# Nanobody side chains against a YCII-related domain

The target was a YCII-related domain-containing protein from Pseudomonadota, and the sequence used may represent one domain of it.

Target sequence: MNDYIILMLNDAPGGGDWDCYIAGLRQTGHFDGGSSIGDGVRLRKGDADQPAGLAVTGFLHVRAASIDDAKRYLAGNPDYEAGGSVEIRELPRG

Starting nanobody (VHH): QVQLQESGGGLVQAGGSLRLSCAASGSISRFNRVGWYRQAPGKQREFVAISRRSITIYAGSVKGRFTISRDNAKNTVYLQMNSLEPEDTAVYYCNVERNFSSYWGQGTQVTVSA

The site comprised a loop from target N10 to D17, helical residues including W18, D19 and D79, and strands and loops around S36 and T57. Numbering is sequential along each chain and follows no antibody scheme. Binding was never measured, and every structure and outcome here is a computed prediction.

Each variant was built on the working design, the best so far, and compared with it. Initially this was the starting nanobody, which the prediction could not place reliably on the target.

## The three CDR loops

The first variant combined R52->F in CDR2 with N99->Q and S102->T in CDR3, where the old residues had no established partners. It ranked lower. Its placement was also uncertain, so no contact could explain the result.

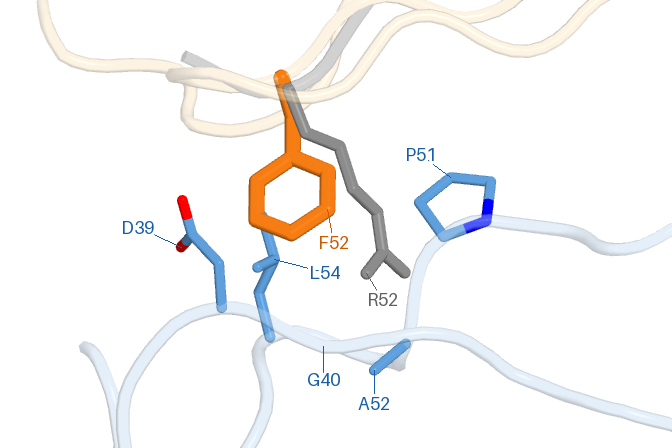
R52->F near target D39 and L54, with the old binder laid onto the new pose, the old side chain gray, the new one orange and target residues blue. Each close-up shows one of several predicted models, with close polar atoms joined by dashes; some don't hold up in repeat predictions, and the text doesn't count them.

E97->Y, F100->N and S101->L altered CDR3 at positions with no defined contacts. This combination came out behind in the prediction. It exchanged charge, aromatic bulk and polarity at once, and its position on the target remained unresolved.

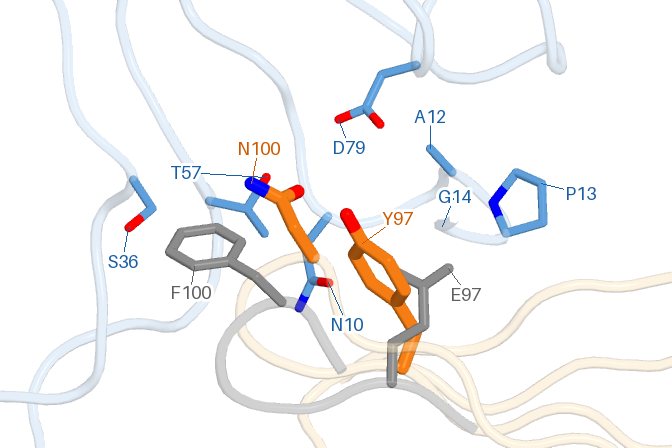
F100->N and E97->Y near target P13, G14 and S36, with the old binder laid onto the new pose.

R33->K in CDR1 accompanied R52->M and R53->K in CDR2, replacing arginines whose partners were unknown. The variant scored below the working design. Lysine preserved positive charge at positions 33 and 53, but no dependable interface appeared.

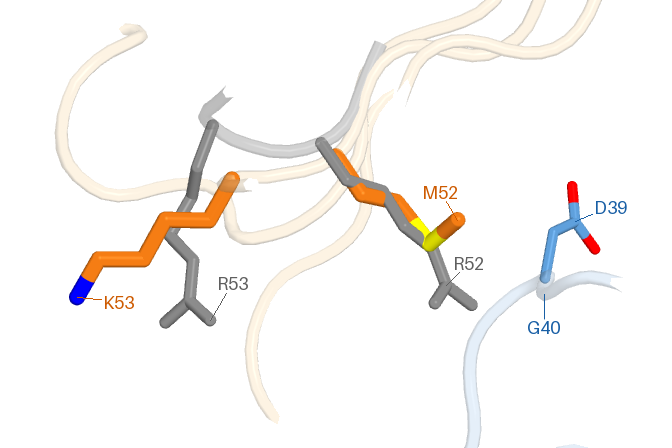
R52->M and R53->K near target D39 and G40, with the old binder laid onto the new pose.

E97->Y was then tested alone, exchanging an unplaced CDR3 carboxylate for an aromatic ring. It ranked lower. The tyrosine was thus unfavorable even without its earlier companions, although the uncertain geometry did not show why.

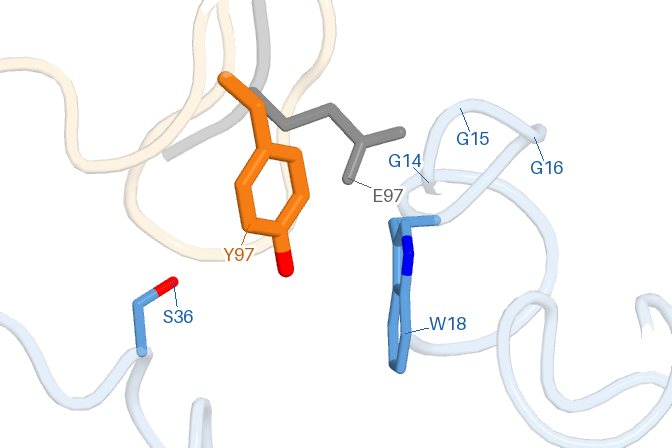
E97->Y near target G15, W18 and S36.

R33->Q removed a positive charge from CDR1, at a residue with no assigned contacts. The replacement was predicted to weaken binding. The charge may have mattered, but neither complex was reliable enough to tell.

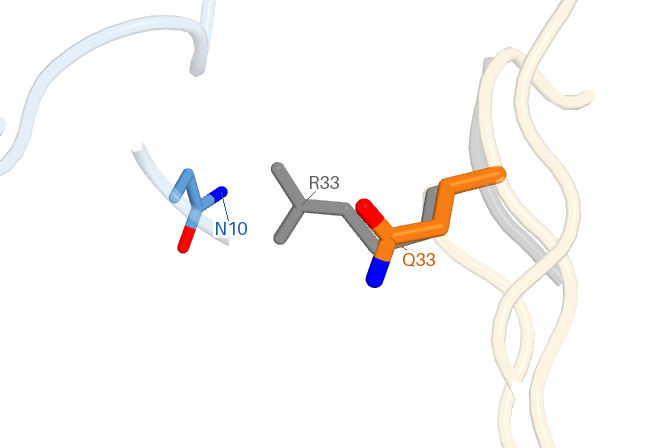
R33->Q near target N10, with the old binder laid onto the new pose.

I50->L and R53->S in CDR2 were combined with N99->P in CDR3, again without known partners. The prediction put this variant behind and left it unplaced. Proline restricts the backbone and cannot donate a backbone hydrogen bond, but its effect was not isolated.

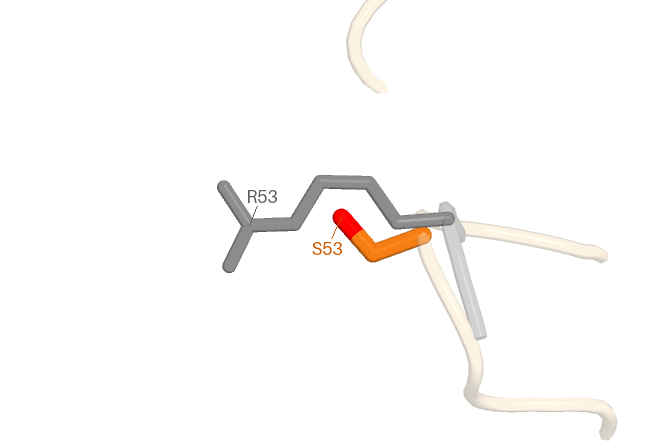
R53->S, with the old binder laid onto the new pose and no target residue close enough to draw.

F100->N, on its own, replaced a CDR3 ring of undetermined role with a small amide. It scored below the working design. Losing nonpolar surface was a possible cause, though no trustworthy contacts were available to confirm it.

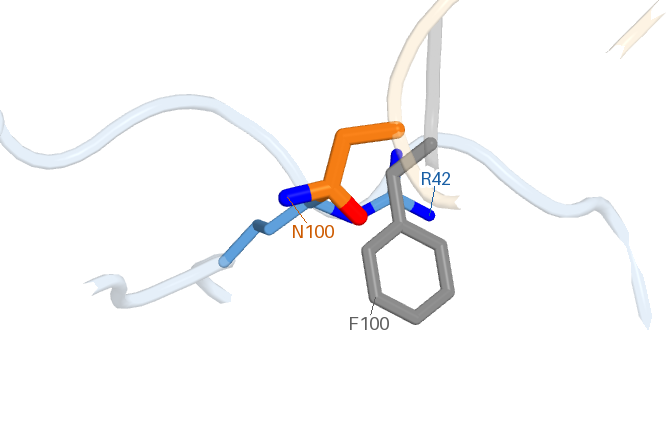
F100->N near target R42, with the old binder laid onto the new pose.

R52->Y put a ring in place of a CDR2 arginine with no identified partner. This variant ranked lower and had no settled orientation. Like phenylalanine in the earlier combination, tyrosine offered no support for an aromatic residue here.

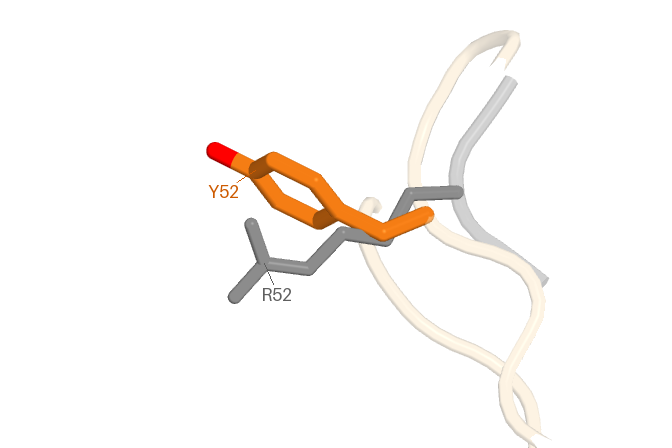
R52->Y, with the old binder laid onto the new pose and no target residue close enough to draw.

## CDR2 and CDR3 side chains

R53->M replaced the neighboring CDR2 arginine, also without defined contacts, with an uncharged, flexible side chain. It ranked higher and became the working design. The complex now had a credible arrangement, with M53 lying against target G38, D39 and L54. Despite the acidic D39, this patch apparently favored a nonpolar side chain, which could cover the exposed glycine backbone and the leucine. The lysine and serine in earlier combinations would have done this less well.

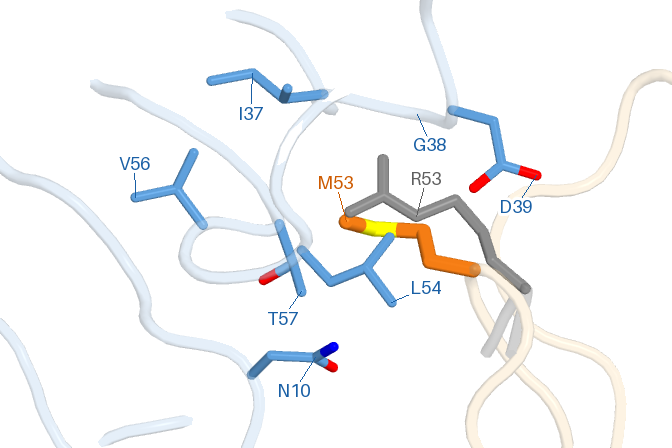
R53->M beside target G38, D39 and L54.

S101->N lengthened a CDR3 residue that only grazed target D19. The ranking was essentially unchanged, and serine was retained. Asparagine made similarly marginal contact, suggesting that its amide added nothing useful.

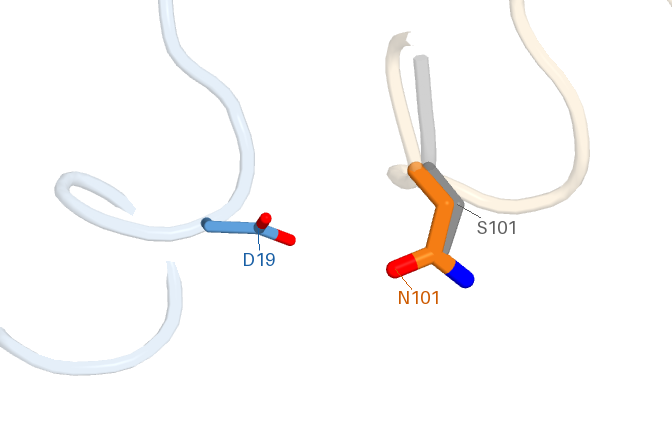
S101->N beside target D19.

S101->T added a methyl group to the same serine at the fringe of target D19. The variant scored level with the working design and was not kept. Threonine likewise only brushed the aspartate, so these small neutral side chains appeared interchangeable.

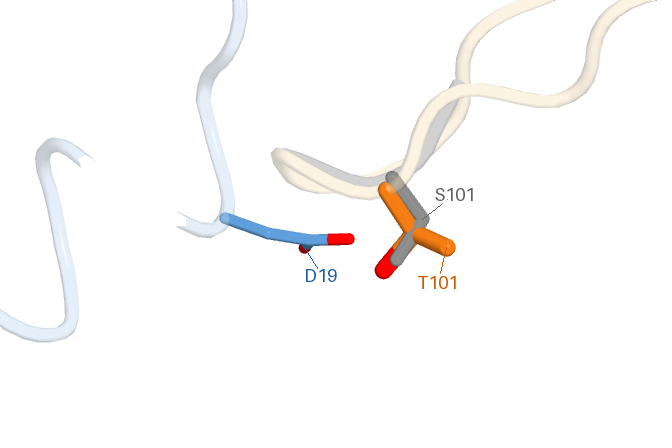
S101->T beside target D19.

## The target loop from N10 to G14

R52->Q replaced a CDR2 arginine that now rested against target N10, hydrogen bonding to its side chain and to the backbone of N10 and A12. The variant came out ahead in the prediction and was carried forward. Glutamine kept only the bond to the N10 backbone and gained contact with target T57. The contacts did not readily explain the improvement, although a shorter neutral side chain may have been easier to bury.

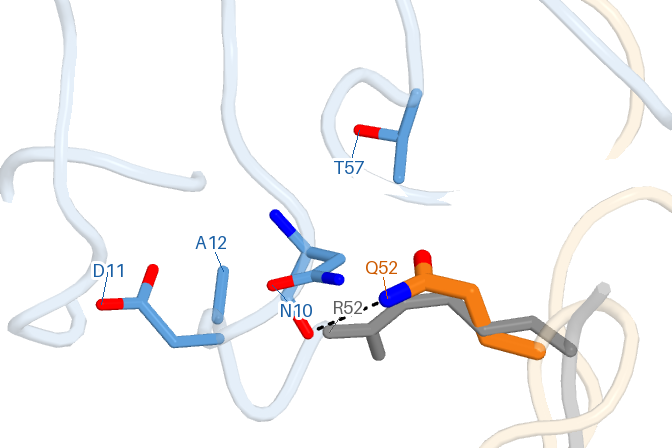
R52->Q among target N10, A12 and T57.

R33->K was next tested alone, changing a CDR1 arginine that lay against target G14 and formed a salt bridge with target D79. It ranked far lower. The nanobody could no longer be placed reliably, even though the charge was conserved. Arginine's flat guanidinium group can lie along a glycine backbone while engaging a carboxylate, and lysine probably could not do both. Glutamine's earlier result was consistent with this reading.

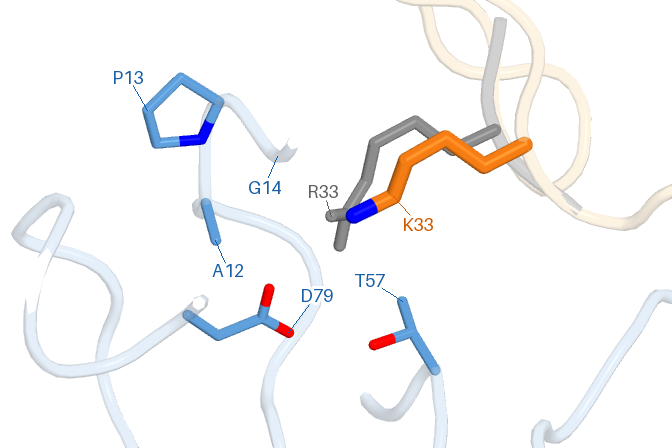
R33->K near target G14 and D79.

I57->R replaced a CDR2 isoleucine that leaned on target D11. This was predicted to strengthen binding, and it entered the working design. Arginine maintained that contact and added a hydrogen bond to the backbone of target N10, while binder I55 lost touch with N10. A long hydrogen bond donor probably suited this polar loop better, although no salt bridge to D11 was seen.

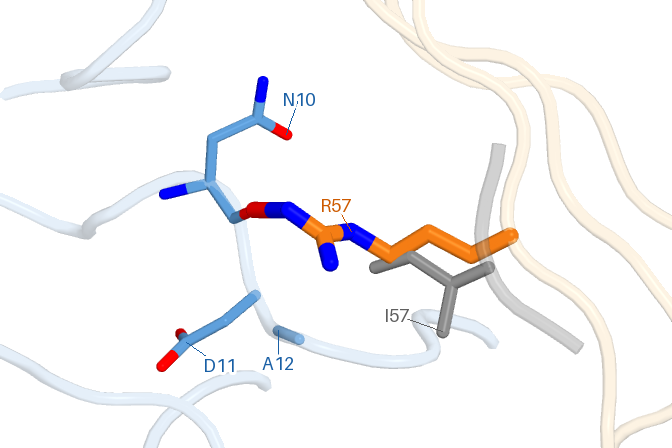
I57->R beside target N10 and D11.

## The S35–S36 strand and its surroundings

N99->L replaced a CDR3 asparagine that hydrogen bonded to target S35 and the backbone of S36, with a further bond from its own backbone to S36. The variant scored below the working design. Leucine kept the bond from its backbone and contacted target W18, G34, S35, S36 and L60, but lost the amide's bonds. Meanwhile, binder F100 left target M8, W18 and S35 and met target F31. The wider nonpolar contact apparently could not repay the lost hydrogen bonds and the displaced ring.

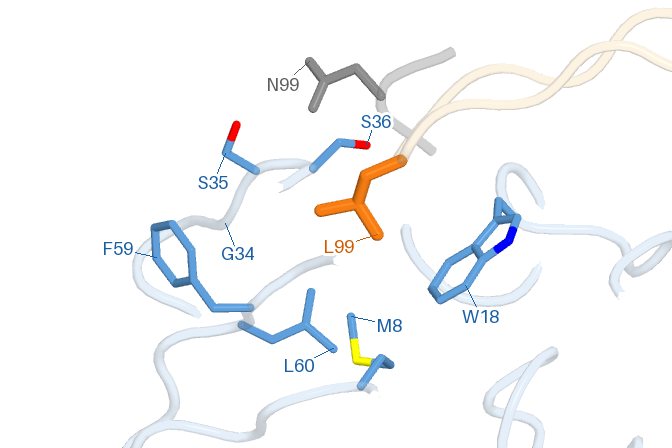
N99->L among target W18, S35, S36 and L60.

N32->D in CDR1 was combined with M53->L and T56->E in CDR2. Beforehand, N32 hydrogen bonded to target S36, M53 touched target G38, L54 and T57, and T56 had no persistent partner. The combination ranked higher and was adopted. D32 retained the bond and fitted against S36, L53 added target D39 to the methionine's contacts, and E56 stayed unengaged. Binder N99 lost the bond from its own backbone to S36. A closer fit at position 32 or 53 may have helped, but no single replacement could be credited.

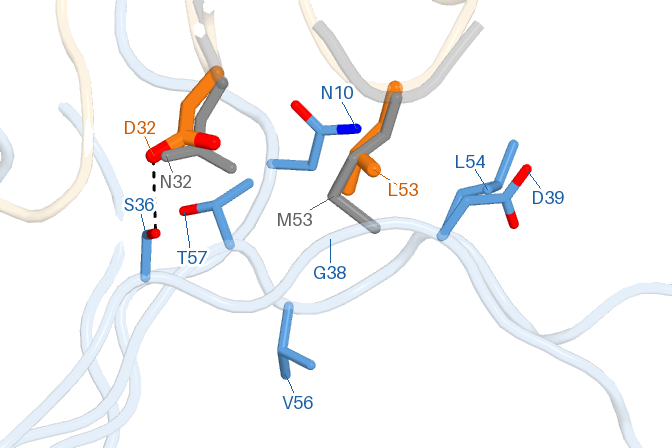
M53->L and N32->D near target S36, G38, D39, L54 and T57.

I50->V in CDR2 accompanied R98->I and S101->R in CDR3. I50 had touched target P13, R98 had no lasting contact, and S101 by now hydrogen bonded to target D19. The prediction placed this variant ahead, making it the working design. V50 still met P13, I98 remained unengaged, and R101 formed a salt bridge with D19. That charge pair, unavailable to asparagine or threonine, was a plausible contributor, although the replacements were not tested separately.

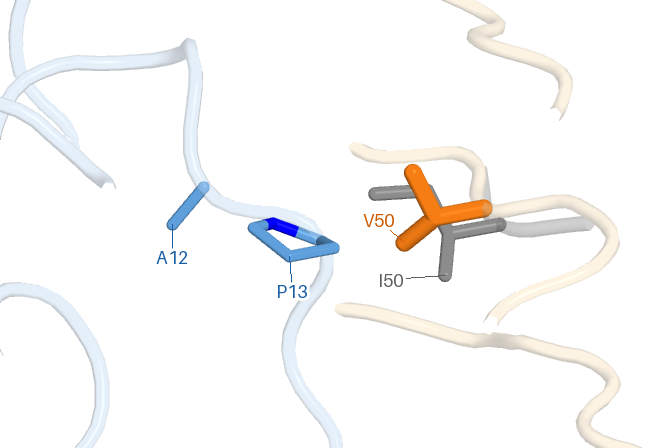
I50->V beside target A12 and P13.

## The assembled interface

The best design overall carried N32->D, I50->V, R52->Q, R53->L, T56->E, I57->R, R98->I and S101->R. It ranked far above the starting nanobody, and its interface was predicted with confidence.

Final sequence: QVQLQESGGGLVQAGGSLRLSCAASGSISRFDRVGWYRQAPGKQREFVAVSQLSIERYAGSVKGRFTISRDNAKNTVYLQMNSLEPEDTAVYYCNVEINFRSYWGQGTQVTVSA

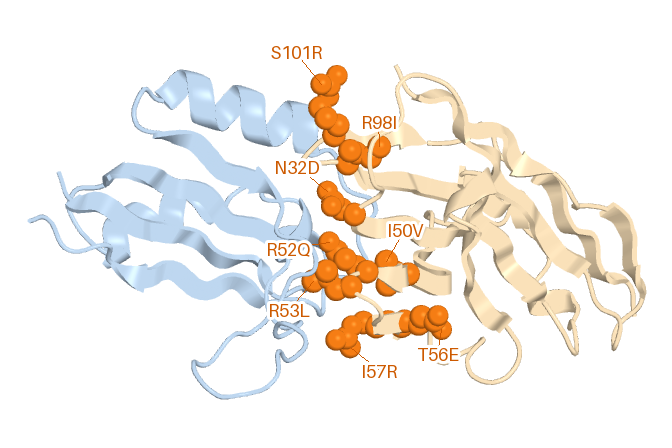
The final complex, with the target pale blue, the binder pale orange and side chains that differ from the start as orange spheres.

The predictions favored a binder that enclosed the target's P13–G16 stretch. Binder F47 and V50 met P13, Y37 hydrogen bonded to the backbone of P13 and G15, W104 covered G15, and S102 bonded to the G16 backbone. Arginine at binder position 33 joined target G14 and D79.

Nearby, binder F100 occupied a largely nonpolar surface formed by target M8, W18, I22, G34, S35 and L60, and binder E97 hydrogen bonded to W18. Target S35 and S36 were best served by short polar groups, supplied by binder N99 and D32. In CDR2, the predictions favored methionine or leucine at 53 against the target's G38–L54 patch, glutamine at 52 beside target T57, and arginine at 57 reaching the target N10 backbone. Arginine at 101 complemented target D19, although its individual benefit remained uncertain.

The predictions argued most strongly against lysine at binder position 33, and also against leucine at 99. Glutamine at 33, tyrosine at 52 or 97, and asparagine at 100 were disfavored as well, though only in designs that lacked a reliable placement.